Researcher: The target is a STAS domain-containing protein, possibly just one domain of it, and the binder is a 72-residue minibinder.

Target: MSTGKIQFAEQNGSFVLKFVGEVRLTLCSALDSTIEKIFAALNFSAIIIDLTETQSIDSTTLGLLAKLSILSRQKIGLLPTLVTTNPDITRLLQSMGFDQVFNIVDRPIPCPECLSDLPPQDQSEDVVRDKVLEAHRILMGLNESNREAFHDLVSALERH

Starting binder: SEEELEELEGDRLLKNFKFALSALEIYRRFIDDPDVDEAVEIFRRAGNLDNLTPEERRRARELIRRIKRRNR

Modelled complex:
């Protein structure tokens, strides 16, 4: 069982986010901050999401990745590329409708030499809840199956 | 019947095992409910849908139904 981490690099006009191991909700603040940093940058031509070492990935992280895709389309007119070689991860992504929001490829990519771990971020429980809500509202918007899967959770969190 | 509808809803959630575990981890973090703790432990022990015993599947379905009813 591998401790989850998110790694980030900027290389040759591309941003790379690599997700390693069991990626959980605890990293959602660091990921969201990195998404904001990417789209504050002035010049880049590609965003690559590397899931080739991902053992599991939770729905909040997936919702934030969908947020990243929406921003990429809005700001630079491009779909990000998402790399996965694990058929279980591929099936999860397809079930979520991610083939509509990412260019999914099933080949490994060269690992950038400058990958660094995203540091944990402390944020209040209210801020974390808001990020969880945002992520799941985005997932619910992708297709009917996601809406049905997460409607009750979102309603419960909105009341607490 | 209401029981048939609840079984179909539970089966849908169990078919999306990884999403069910993700949702339960969120419930556990933000909503203090001992049924959530038990459900998380069942799902973590199993690791995937195929490893749930018939008893665990029935129990998980009941727990999810109670959690959704209580937090509706």
């Amino acid at each position: 069982m591998s401790t989850g981490k998110i790694q980030f690099a900027e290389q040759n006009g591309s941003f790379v986010l690599k997700f390693v191991g069991e990626v959980r909700l605890t990293l959602c603040s660091a990921l969201d901050s990195t998404i904001e940093k990417i789209f504050a940058a002035l010049n880049f031509s590609a965003i690559i999401i590397d899931l080739t070492e991902t053992q599991s990935i939770d729905s909040t992280t997936l919702g934030l990745l969908a947020k990243l895709s929406i921003l990429s389309r809005q700001k630079i007119g491009l779909l990000p590329t998402l790399v996965t070689t694990n058929p279980d991860i591929t099936r999860l992504l397809q079930s979520m409708g991610f083939d509509q929001v990412f260019n999914i490829v099933d080949r490994p990519i060269p690992c950038p030499e400058c990958l660094s771990d995203l540091p944990p971020q402390d944020q209040s429980e209210d801020v974390v809840r808001d990020k969880v809500l945002e992520a799941h509202r985005i997932l619910m918007g992708l297709n009917e199956s996601n809406r049905e899967a997460f409607h009750d959770l979102v309603s419960a969190l909105e009341r607490h | 019947s209401e029981e048939e509808l609840e079984e179909l809803e539970g089966d849908r959630l169990l078919k999306n095992f990884k999403f069910a575990l993700s949702a339960l981890e969120i419930y556990r973090r933000f909503i203090d409910d001992p049924d959530v703790d038990e459900a998380v432990e069942i799902f973590r022990r199993a690791g995937n849908l195929d490893n749930l015993t018939p008893e665990e599947r029935r129990r998980a379905r009941e727990l999810i139904r109670r959690i959704k009813r209580r937090n509706r």

What is the site like?

Modeller: It is mostly helical. The target offers hydrophobic side chains, including L92, M96, V132, F150, L153 and L157, along with charged ones such as R24, E125 and D152, and a loop at S56 to D58. Every structure and binding effect here is computed, so however plausible, none is a measurement.

Researcher: What does the mutation K18D do in the binder's second helix?

Modeller: It is predicted to be tolerated, scoring about level with the starting design, which remains the incumbent. Lysine and aspartate both only graze the target's L92, so the charge reversal has little to disturb.

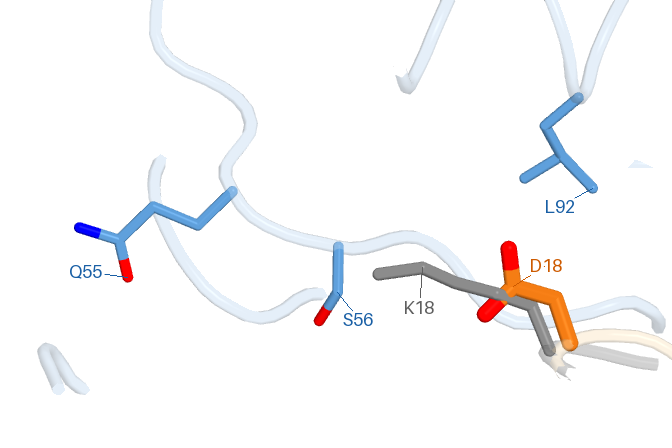
K18D near target Q55, S56 and L92, with the old side chain gray, the new one orange and target residues blue. Dashes in these pictures mark polar contacts in a single prediction; only those that persist from model to model count as bonds in the text.

Researcher: And N71D, in the fourth helix?

Modeller: Predicted binding is weaker. N71 hydrogen-bonds through its backbone to the target's R159, while the variant has no reliable placement. Aspartate keeps that backbone, so the cause may be its charge, with the target's D152 nearby.

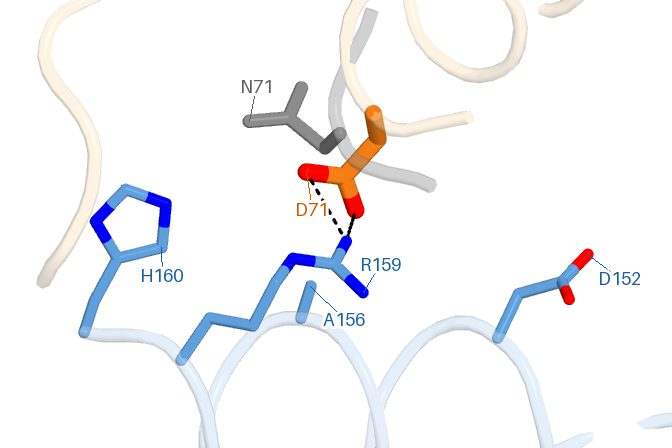
N71D with target D152, A156, R159 and H160.

Researcher: What about R12Y, in a binder loop?

Modeller: The prediction is essentially unchanged. Arginine only brushes the target's E148 and tyrosine finds no lasting partner, so the incumbent stays.

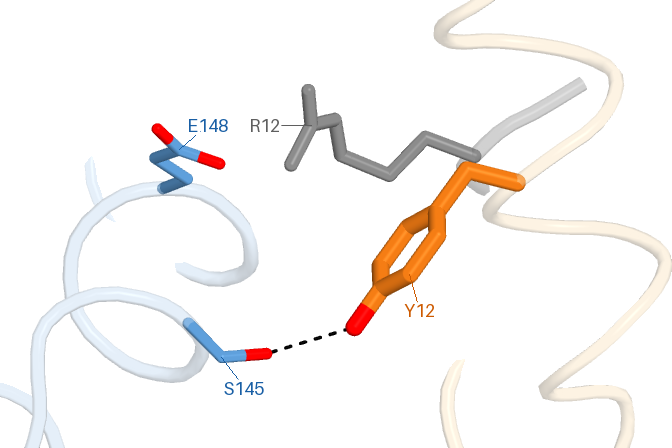
R12Y with target S145 and E148.

Researcher: R44M, in the third helix?

Modeller: This is predicted to be advantageous and is carried forward. R44 puts a positive charge close to the target's R24. Neutral methionine hardly meets that arginine, so the gain probably comes from relieving repulsion.

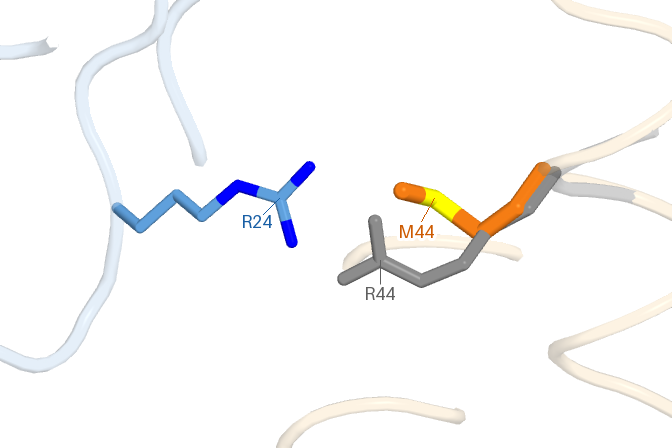
R44M beside target R24.

Researcher: How does I31M fare, just past the second helix?

Modeller: It scores below the incumbent. Isoleucine rests against the target's A156, L157 and H160, whereas methionine keeps only A156. The compact, branched side chain seems to fit this patch better than a flexible, linear one.

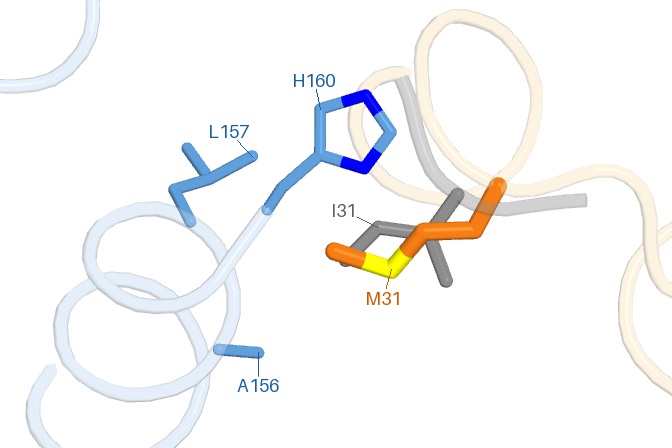
I31M with target A156, L157 and H160.

Researcher: What happens with R72E, at the binder's C-terminus?

Modeller: It is predicted to be severely damaging. R72 makes a backbone hydrogen bond to the target's R159, and with glutamate the binding mode becomes uncertain. As with N71D, added negative charge near the target's D152 may be responsible.

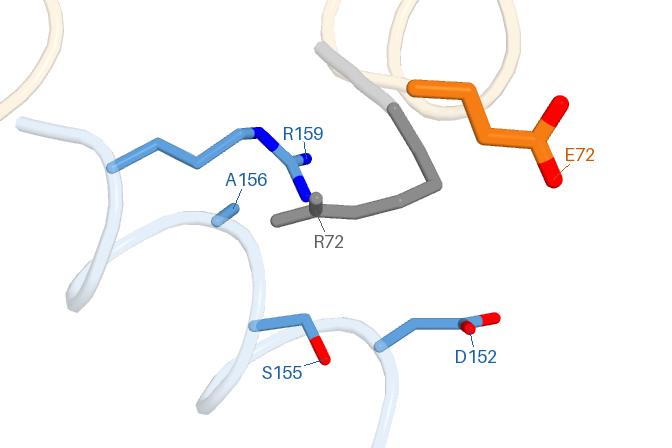
R72E with target D152, S155, A156 and R159.

Researcher: And R29Y, in the second helix?

Modeller: The mutation is predicted to impair binding. Arginine's salt bridge to the target's E125 gives way to tyrosine packing against the target's L25 and V128. The binder's F30 gains contact with E125 and H160, while its I31 loses A156. The new packing apparently cannot replace the charge pair.

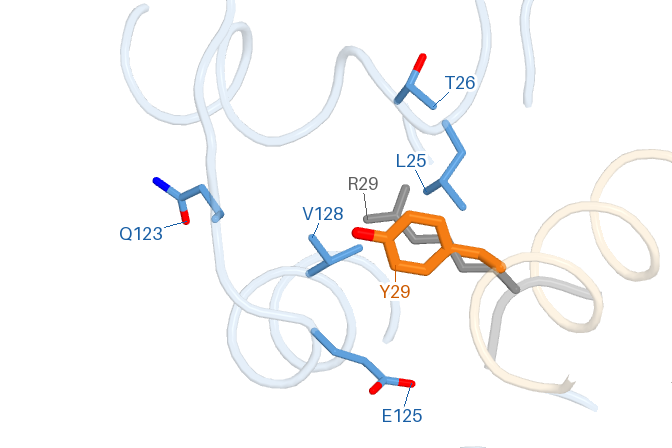
R29Y with target L25, T26, Q123, E125 and V128.

Researcher: Y27W, in the same helix?

Modeller: Predicted binding is much weaker. Tyrosine lies against the target's L153, but the tryptophan variant cannot be positioned with confidence. The larger ring may not fit, or the hydroxyl may be missed.

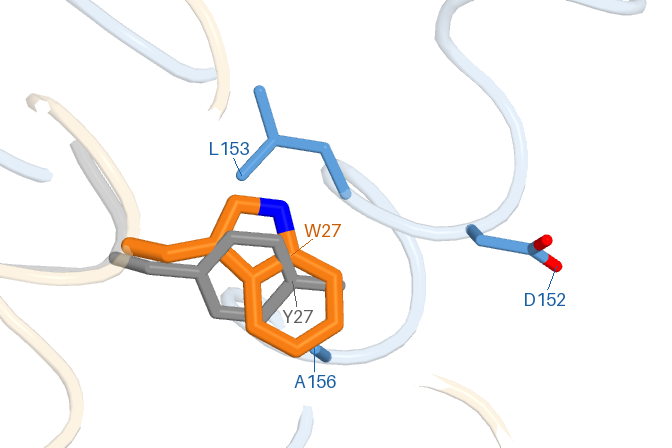
Y27W with target D152, L153 and A156.

Researcher: What does R29N do?

Modeller: It scores far below the incumbent, with no dependable pose. Asparagine is short and neutral, so it cannot form the salt bridge to the target's E125. Both replacements remove that charge, and tyrosine's packing may explain its smaller loss.

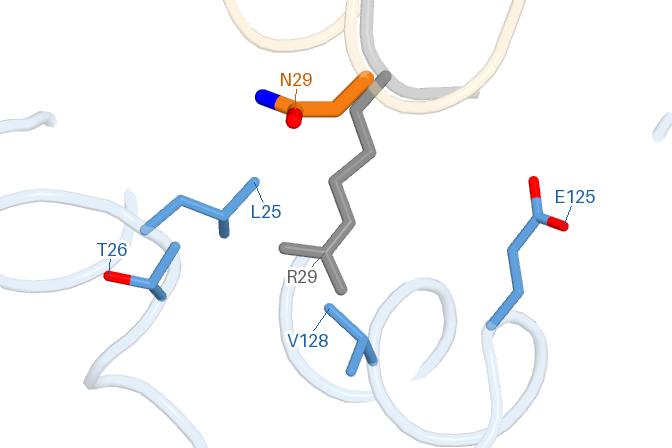
R29N with target L25, T26, E125 and V128.

Researcher: And F30L, next door?

Modeller: It is predicted to impair binding heavily. Phenylalanine nestles among the target's V128, R129, V132 and L157, and the leucine variant has no convincing placement. The pocket likely needs the ring's size and flat face.

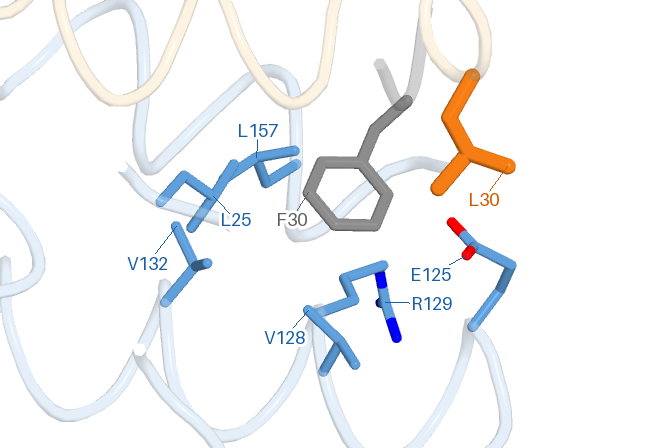
F30L laid onto the earlier design's pose, with target V128, R129, V132 and L157.

Researcher: What about F19L, earlier in that helix?

Modeller: Predicted binding is stronger, and this variant becomes the incumbent. Leucine keeps the target's M96 and F150 but gives up L92. Meanwhile the binder's D11 gains a salt bridge with the target's R91, and the binder's K15 meets the target's S95, hydrogen-bonding to its backbone. A smaller side chain may let this end settle more comfortably.

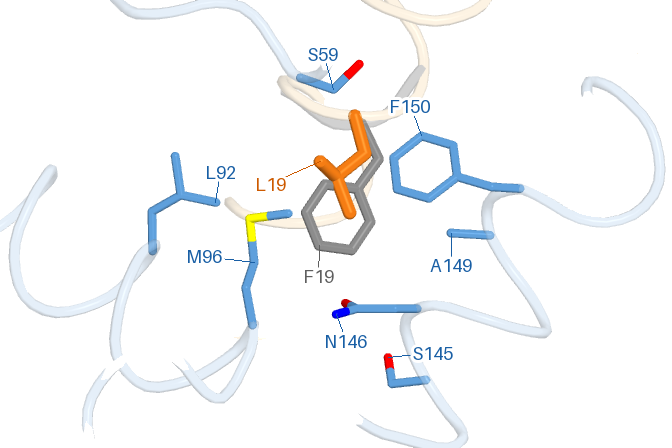
F19L with target L92, M96, A149 and F150.

Researcher: K15A, in the loop before the second helix?

Modeller: The variant scores far below the incumbent. Lysine lies along the target's L92, S95 and M96 and hydrogen-bonds to S145, N146 and the S95 backbone. Alanine has neither the reach nor the amine, which probably explains why its pose is uncertain.

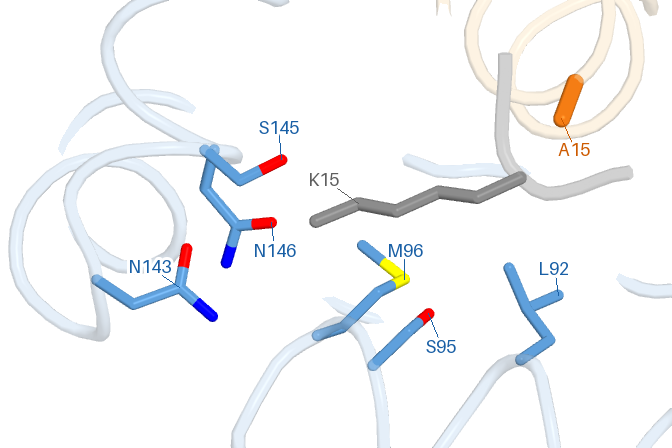
K15A laid onto the earlier design's pose, with target L92, S95, M96, S145 and N146.

Researcher: How does A23M, in the second helix, compare?

Modeller: It is predicted to be tolerated, with no clear gain, and is not kept. Alanine skims the target's L153, while methionine presses against F150 and L153. The binder's D11 and K15 lose the target's R91 and S95, however, which may offset the extra packing.

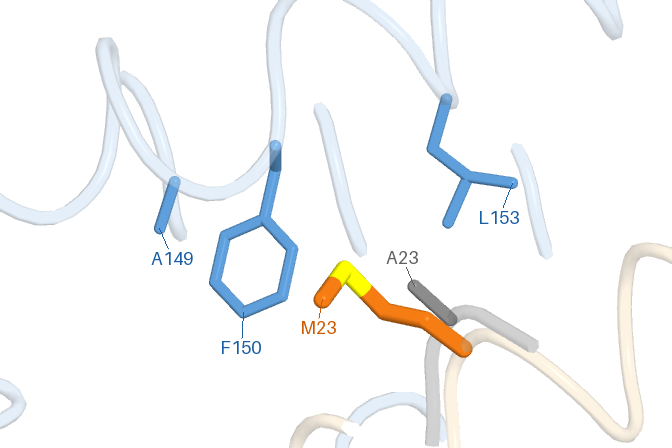
A23M with target A149, F150 and L153.

Researcher: And its neighbor, with S22E?

Modeller: That is predicted to be very damaging. Glutamate keeps serine's packing and hydrogen bond at the target's S59, but also brings negative charge against the target's D58. The binder's L19 gains A149 and its R29 gains L25, yet its I26 loses L157 and its I31 loses A156 and L157. Bulk and repulsion may shift the helix off that patch.

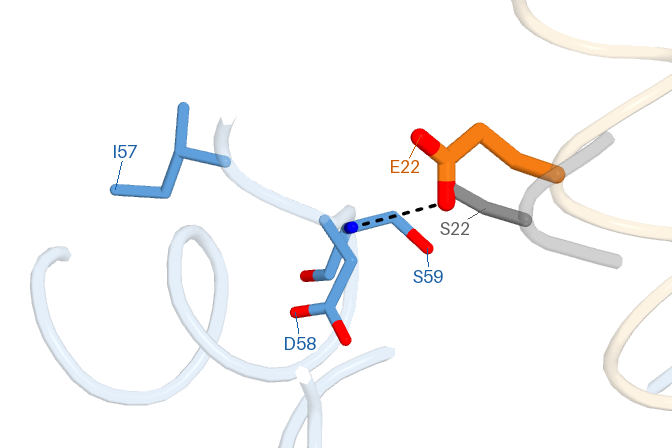
S22E with target I57, D58 and S59.

Researcher: What does K18D do now, alongside R44M and F19L?

Modeller: Here it is predicted to improve binding, and it joins the incumbent. Lysine has no stable partner, whereas aspartate touches the target's S56. The binder's L19 picks up L92 and its S22 picks up D58, although its D11 and K15 lose R91 and S95. Since this mutation was neutral earlier, its benefit seems to depend on the other changes.

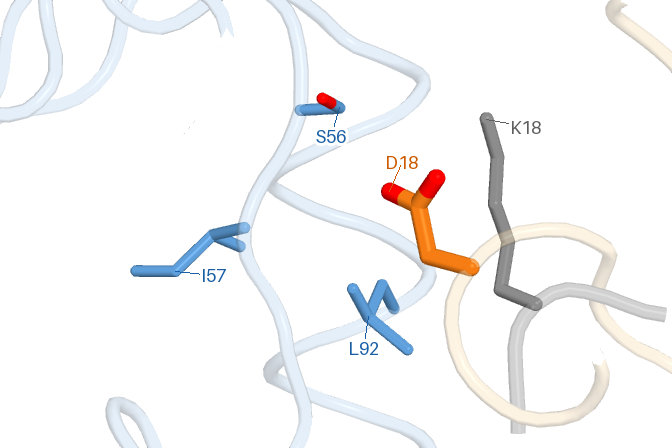
K18D with target S56, I57 and L92.

Researcher: And E9L, in the first helix?

Modeller: Predicted binding is weaker, so the incumbent stands. Neither side chain makes sustained contact with the target, and the contacts do not explain the loss.

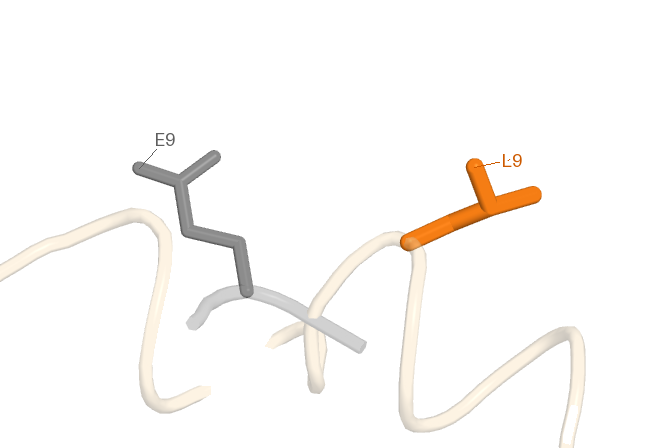
E9L, with the old binder laid onto the new pose and no target residue close enough to draw.

Researcher: Which design is best overall?

Modeller: The one carrying K18D, F19L and R44M. It scores far above the start, and its predicted interface is confident.

Final binder: SEEELEELEGDRLLKNFDLALSALEIYRRFIDDPDVDEAVEIFMRAGNLDNLTPEERRRARELIRRIKRRNR

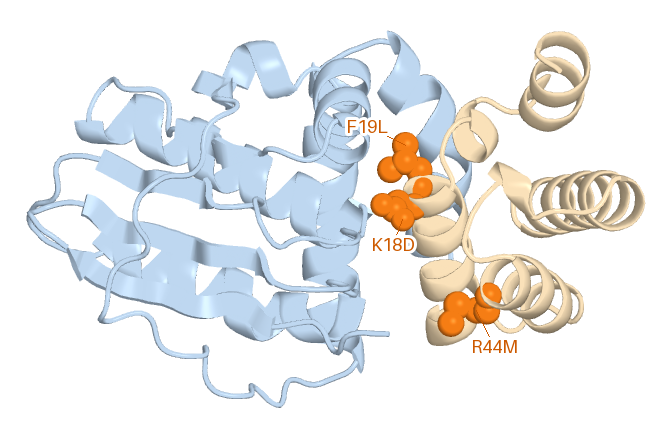
The final complex, with the target pale blue, the binder pale orange and the side chains that differ from the start as orange spheres.

Researcher: So what does this target want from a binder?

Modeller: The predictions favor a hydrophobic face along the binder's second helix, with each side chain sized to its place. That means leucine at 19 against the target's L92, M96 and F150, isoleucine at 26 against V132, L153 and L157, tyrosine at 27 against L153, phenylalanine at 30 among V128, R129 and L157, and isoleucine at 31 against A156 and L157.

Around that face, they favor a long lysine at 15, a small serine at 22 bonding to the target's S59 backbone, and arginine at 29 pairing with the target's E125. Aspartate at 18 helps once M44 and L19 are present. The binder's N71 and R72 hold the target's R159 through their backbones, and in the final model R72 also forms a salt bridge with the target's D152.

They disfavor positive charge at binder position 44 beside the target's R24, acidic side chains at 22, 71 or 72, enlarging the ring at 27, and shrinking the side chains at 15 or 30.